# Antibody Fv variants against a rhodanese-like protein

The target is a rhodanese-like domain-containing protein from Lachnoclostridium edouardi.

Target sequence: MMAYPTITMAYLDMWLERGENMQVIDLRNRESYMQGHFYGAINIPFEELEERIKELPINKILIFYCSRGSKSMLACNRLSRSGYQVVNVANGFHLYRGKYTATGL

Starting Fv, numbered sequentially along each chain: VH: DVQLKQSGSSLVQPSQSLSVTCTVSGFSLSSYFVHWVRQSPGKGLEWLGVINDFGNTDYNAAFISRLSITKDNSKSQVFFKMNSLQARDTAIYYCARQNLGGRSSGAMDYWGQGTSVTVSS VL: DIQVTQTPSSLSASLGGKVTITCKTSQDIFNFLAWYQHKPGKGPRLLIHYPPNLQPGIPSRFSGSGSGRDYSFSISNLEPEDIATYYCLQPGGSYTFGGGTKLEIK

Every structure and binding outcome here is predicted by computation rather than measured.

## The CDR3 loops and VH CDR1

The first variant combines VH Leu100Ile with VL Gly92Lys and is predicted to be severely damaging relative to its parent, the starting design. VH Leu100 rests against target Ser82, whereas isoleucine only grazes target Arg81. VL Gly92 lies lightly against target Ile61; lysine reaches Glu20, Asn21 and Ile61, forming a salt bridge with Glu20. That gain does not rescue the pair, perhaps because the branched isoleucine fits poorly or the VL loop needs glycine's flexibility.

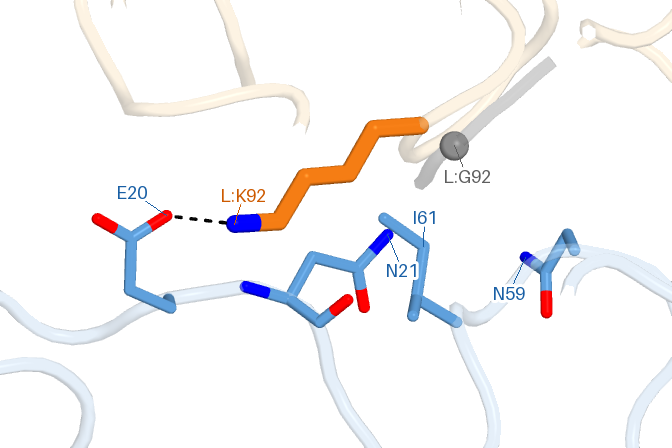
VL Gly92Lys near target Glu20, Asn21, Asn59 and Ile61, with the old side chain gray, the new one orange and target residues blue. In every panel, a dashed line is a polar contact in that particular model; a bond that most other predictions lack is treated as absent in the text.

VL Gly93Ser with VL Tyr95Glu is predicted to be damaging. Serine trades the glycine's backbone hydrogen bond with target Asn59 for a bond to Asn21. Glutamate replaces the tyrosine's faint contacts with target Ile58 and Gln85 by an equally faint one with Asn59. Although VL Pro91 gains a backbone bond to target Gln85, VH Phe33 loses target Ile58, suggesting a disturbance that spreads across both chains.

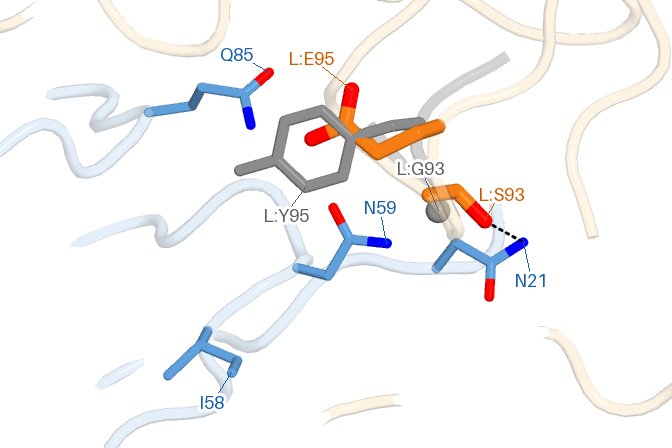
VL Gly93Ser and Tyr95Glu near target Asn21, Ile58, Asn59 and Gln85.

For VH Phe33Leu with VH Leu100Ala, the prediction is also damaging. The ring at VH 33 lies against target Ile58 and Tyr84; leucine contacts Ser82 and Gly83 instead. Alanine at VH 100 only skims target Ser80 to Ser82. Both edits remove hydrophobic surface, which probably outweighs a new hydrogen bond from VH Asn52 to target Tyr84.

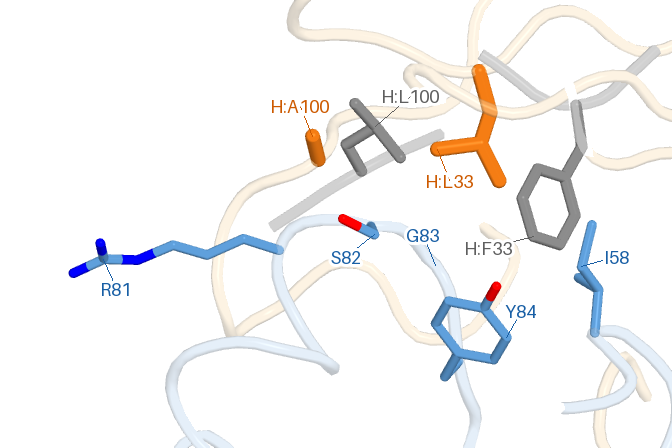
VH Phe33Leu and Leu100Ala near target Ile58 and Arg81 to Tyr84.

## VL CDR1 and the VH loops

Pairing VH Ser104Asp with VL Phe30Leu is predicted to be damaging. Neither residue at VH 104 holds a lasting target contact. VL Phe30 occupies a hydrophobic patch of target Pro5, Ile7, Trp15, Ile61 and Val87. Leucine keeps Trp15 and Val87 and adds Tyr11, but loses the rest, while VL Phe32 picks up target Val87. The smaller side chain may cover this patch less well.

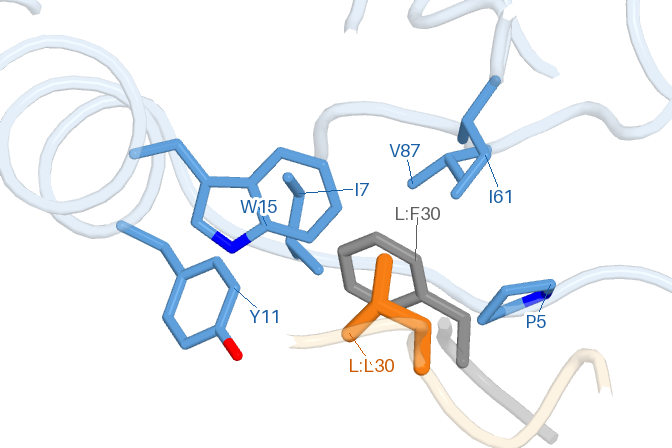
VL Phe30Leu among target Pro5, Ile7, Tyr11, Trp15, Ile61 and Val87.

VH Thr57Ile plus VH Gly101Asp is predicted to be damaging. VH 57 brushes target Ile58 before and after. VH Gly101 sits lightly against the target helix at Ser80 and Arg81, and aspartate loses that touch despite a charge complementary to arginine. Such small contact changes explain little, though replacing glycine could restrict the loop.

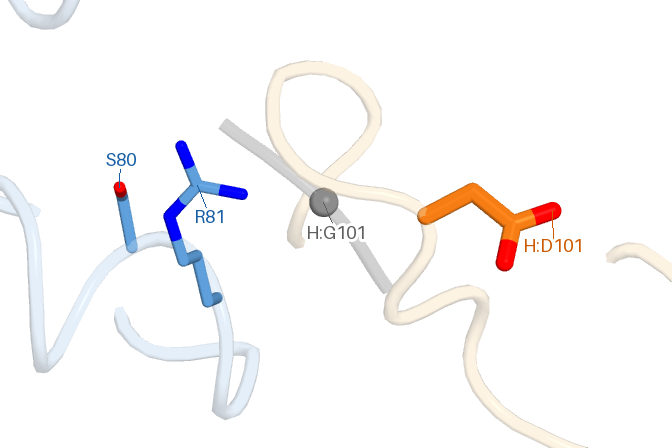
VH Gly101Asp near target Ser80 and Arg81.

Severe damage is predicted for VH Phe54Leu with VH Asn56Ile. Both positions face the target helix carrying Ile53 and Lys54. VH Phe54 covers both residues, while leucine hardly reaches Lys54. VH Asn56 hydrogen-bonds to the backbone of target Lys54; isoleucine can lean on that residue, but its side chain cannot form the bond. VH CDR2 thus appears to weaken both its packing and its polar anchoring.

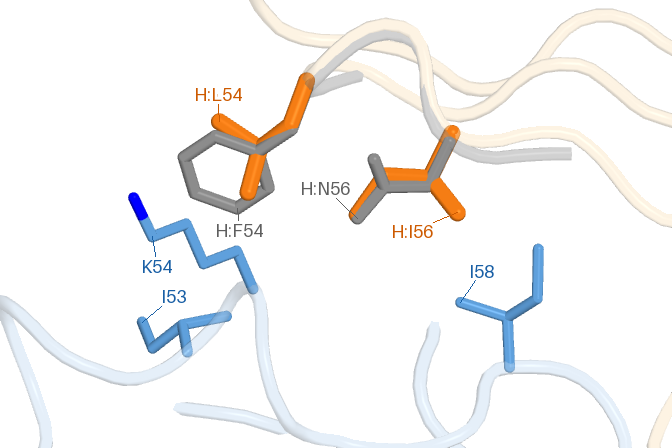
VH Phe54Leu and Asn56Ile near target Ile53, Lys54 and Ile58.

VL Asp28Asn with VL Ile29Thr is likewise predicted to be severely damaging. Asparagine keeps the aspartate's contact with target Trp15 and adds a hydrogen bond to Tyr11, while VL 29 grazes target Ile61 either way. The contacts do not explain the result. The lost negative charge might matter, or isoleucine might support the loop from within.

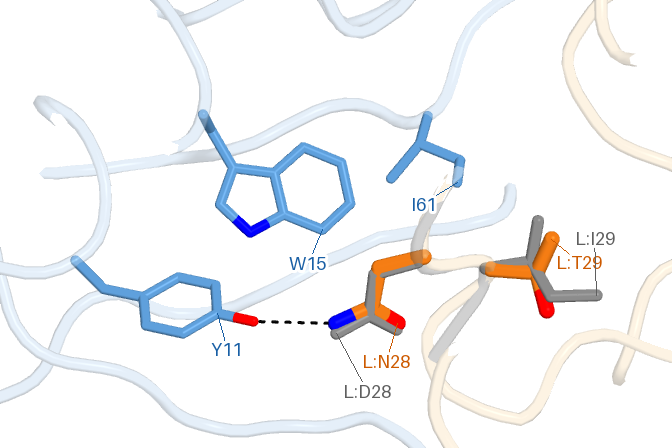
VL Asp28Asn and Ile29Thr near target Tyr11, Trp15 and Ile61.

## Aromatic side chains across the interface

VH Phe33Trp with VH Arg103Gln is predicted to be advantageous, and this variant becomes the parent. Tryptophan retains the phenylalanine's contacts with target Ile58 and Tyr84, extends to Gly83 and hydrogen-bonds to the Ser82 backbone. Its larger ring and NH donor seem suited to this mix of hydrophobic side chains and exposed backbone. At VH 103, a glancing contact shifts from target Met2 and Ala3 to Met1, and elsewhere VH Asp58 loses its bond to target Asn59. Tryptophan offers the clearer explanation, but neither edit is tested alone.

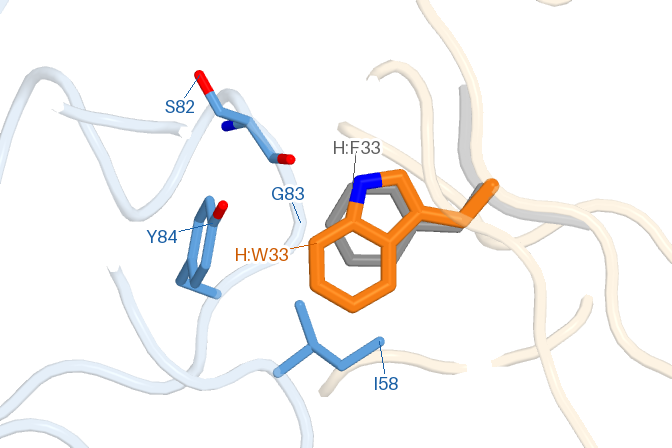
VH Phe33Trp beside target Ile58, Ser82, Gly83 and Tyr84.

On this new parent, VH Asn56Phe with VL Asp28Leu is predicted to be damaging. Phenylalanine replaces the hydrogen bond to the target Lys54 backbone with packing, and neighbouring VH Phe54 loses Lys54. VL Leu28 keeps target Trp15, adds Tyr11 and bonds through its backbone to Glu20. Hydrogen bonds also form from VH Asp53, VH Asp58 and VL Gly92 to target Ser82, Asn59 and Gln85, respectively. These gains fall short, hinting again that VH Asn56 or VL Asp28 matters.

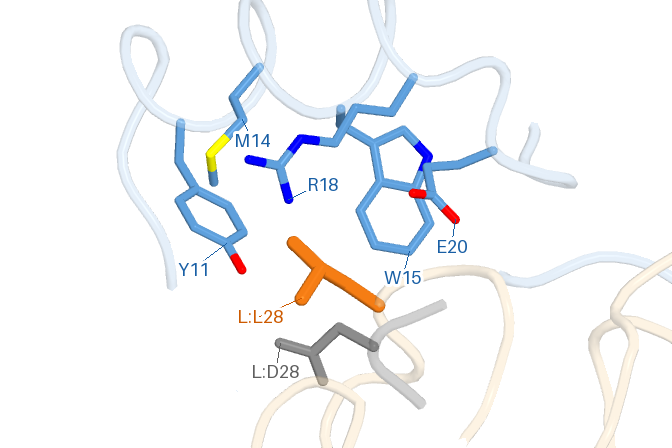
VL Asp28Leu near target Tyr11, Met14, Trp15, Arg18 and Glu20.

The prediction for VH Phe54Trp with VL Phe32Leu is damaging too. Tryptophan keeps target Ile53 and Lys54 and also reaches Tyr84. Leucine, however, gives up the phenylalanine's contacts with target Pro5 and Gln85 for Ile61, and VL Gln27 no longer nestles against target Asn21. The VL losses are a plausible cause, though the tryptophan could also fit badly.

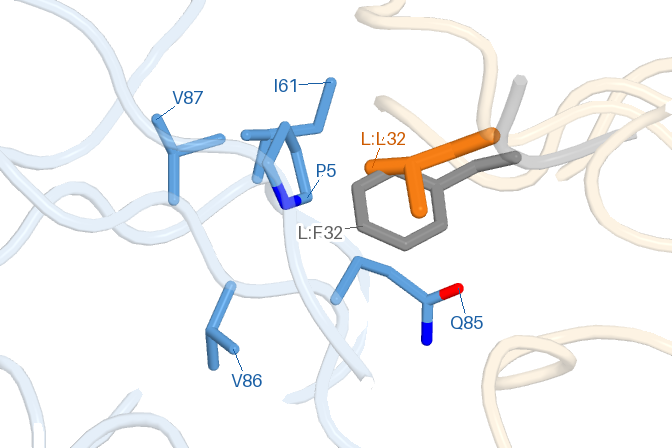
VL Phe32Leu near target Pro5, Ile61 and Gln85 to Val87.

Together, VL Asp28Leu and VL Phe30Leu are predicted to be damaging. VL Leu28 keeps target Trp15 and adds Met14 and a backbone bond to Glu20. VL Leu30 retains target Ile7, Tyr11, Trp15 and Val87 but loses Pro5, which VL Tyr50 now contacts. Each edit has now fared badly with different partners, suggesting that leucine suits neither position.

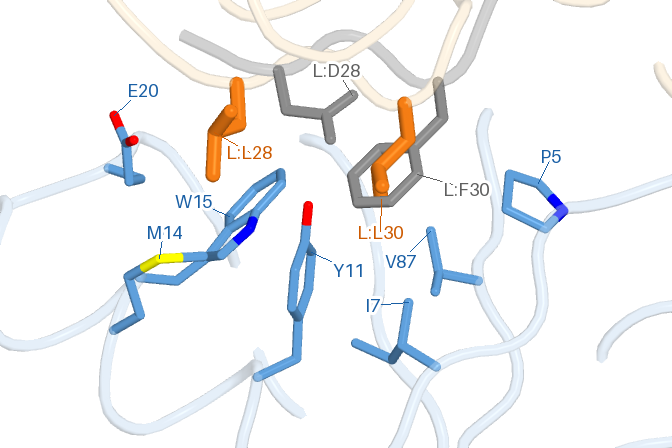
VL Asp28Leu and Phe30Leu near target Pro5, Ile7, Tyr11, Trp15 and Glu20.

VH Thr57Ile with VL Phe30Met is predicted to be tolerated, with no clear change, so the parent stays. VH 57 still only brushes target Ile58. Methionine loses target Ile7 but keeps Pro5, Tyr11, Trp15 and Val87, so a long, flexible side chain can apparently stand in for the ring. The result also casts suspicion on VH Gly101Asp, the earlier partner of VH Thr57Ile.

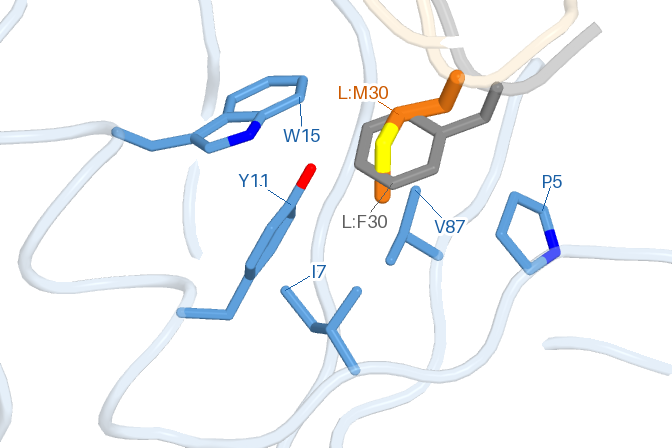
VL Phe30Met among target Pro5, Ile7, Tyr11, Trp15 and Val87.

## The CDR2 and CDR3 loops

VL Pro52Ser with VL Asn53Gln is predicted to be neutral, leaving the parent in place. Neither position engages the target consistently, before or after, which probably explains the tolerance. Elsewhere, VH Ser104 bonds to the target Ser80 backbone and VL Ile2 replaces VL Gln27 at target Asn21, while VH Leu100 loses target Ser82.

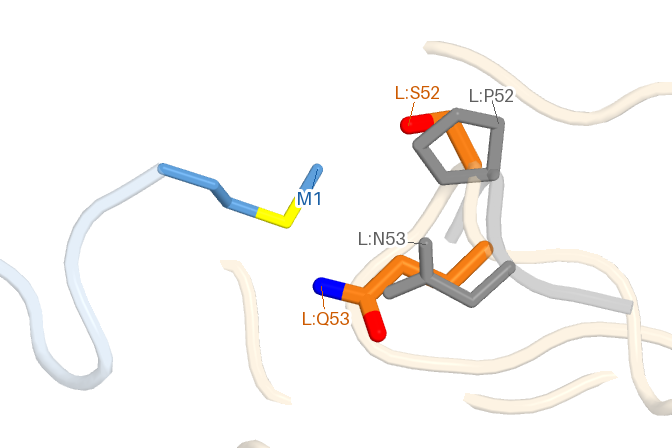
VL Pro52Ser and Asn53Gln with target Met1.

Combining VH Asp58Ser with VL Ser94Asp is predicted to be advantageous, and both edits pass into the new parent. Serine preserves the aspartate's contact with target Ile58, and VL 94 remains at the fringe of target Asn59. The visible gain is nearby: a backbone-to-backbone hydrogen bond between VL Gly92 and target Ile61. Moving the negative charge from VH to VL may help the loop settle, but the edited residues' own contacts do not account for the benefit.

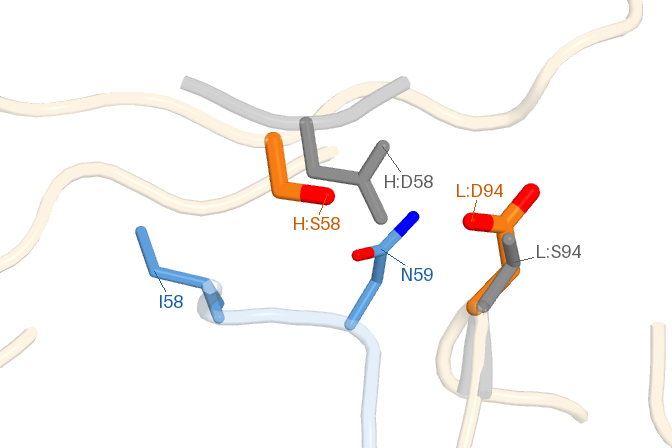
VH Asp58Ser and VL Ser94Asp near target Ile58 and Asn59.

Against that parent, VH Leu100His with VL Tyr95Gln is predicted to be damaging. Histidine leaves target Ser82 to lie against Arg81 and bond to its backbone. Glutamine loses the tyrosine's light contacts with target Gly83 and Gln85. VL Pro91 also loses target Gln85, and the bond from VL Gly92 to target Ile61 disappears. The tyrosine may therefore help position VL CDR3 despite making little contact itself.

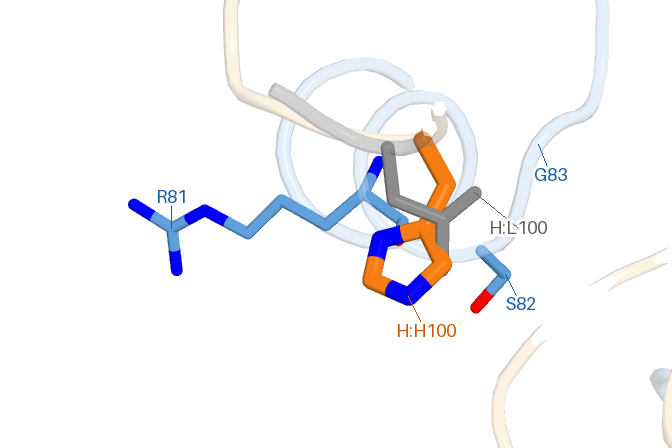
VH Leu100His near target Arg81, Ser82 and Gly83.

VH Asp53Thr with VH Ser58Tyr is predicted to be severely damaging. VH 53 has no lasting contact in either form, while tyrosine keeps target Ile58 and adds Asn59. In VL, Phe32, Gly93 and Tyr95 gain interactions with target Ile61, Asn59 and Gln85, respectively. However, VL Phe30 loses target Ile7, and VL Gly92 loses its bond to target Ile61. The bulky tyrosine may displace the interface, or VH Asp53 may have a structural role.

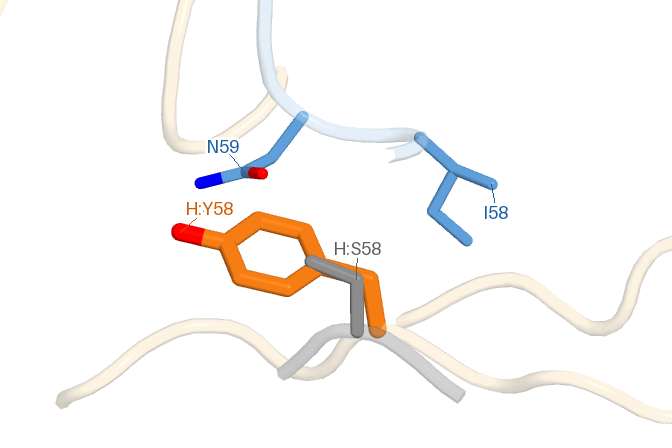
VH Ser58Tyr near target Ile58 and Asn59.

## The interface as a whole

The best design carries VH Phe33Trp, VH Asp58Ser, VH Arg103Gln and VL Ser94Asp. It is predicted to be greatly improved over the start, and its interface is modelled with confidence.

Final Fv: VH: DVQLKQSGSSLVQPSQSLSVTCTVSGFSLSSYWVHWVRQSPGKGLEWLGVINDFGNTSYNAAFISRLSITKDNSKSQVFFKMNSLQARDTAIYYCARQNLGGQSSGAMDYWGQGTSVTVSS VL: DIQVTQTPSSLSASLGGKVTITCKTSQDIFNFLAWYQHKPGKGPRLLIHYPPNLQPGIPSRFSGSGSGRDYSFSISNLEPEDIATYYCLQPGGDYTFGGGTKLEIK

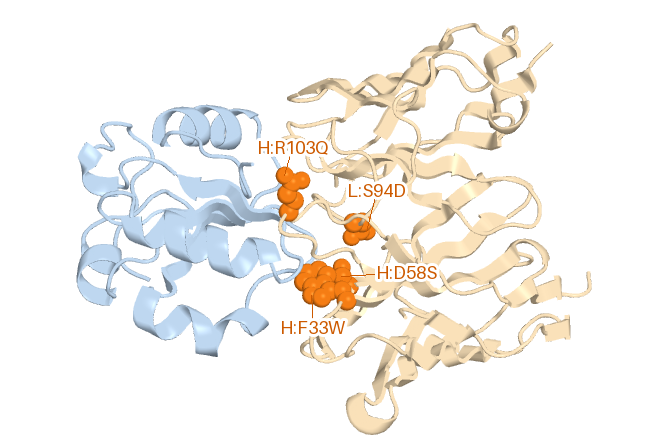
The final complex, with the target pale blue, the Fv pale orange and side chains that differ from the start as orange spheres.

Since edits come in pairs, each preference is an inference. On VH, the predictions favor a large aromatic with a hydrogen-bond donor at 33, spanning target Ile58 and Ser82 to Tyr84. They also favor Phe54 and Asn56 against the target helix at Lys54, a small residue at 58, and Leu100 beside target Ser82. In the final model, VH Asn52 bonds to target Tyr84, and VH Gln98 and Gln103 bond to the backbones of target Gly83 and Met2.

On VL, the predictions favor phenylalanine, or possibly methionine, at 30 for the hydrophobic patch around target Trp15. Phe32 covers target Pro5 and Gln85, Asp28 meets target Tyr11 and Trp15, and Gln27 and framework Arg69 engage target Asn21 and Glu20. In VL CDR3, they favor glycines at 92 and 93, aspartate at 94 and tyrosine at 95, with the backbone bonded to target Ile61.

The predictions disfavor shrinking the interface aromatics to leucine, making VH Asn56 or VL Asp28 hydrophobic, and replacing the CDR3 glycines tested here. Extra contacts rarely appear to compensate when the existing packing and backbone hydrogen bonds are disturbed.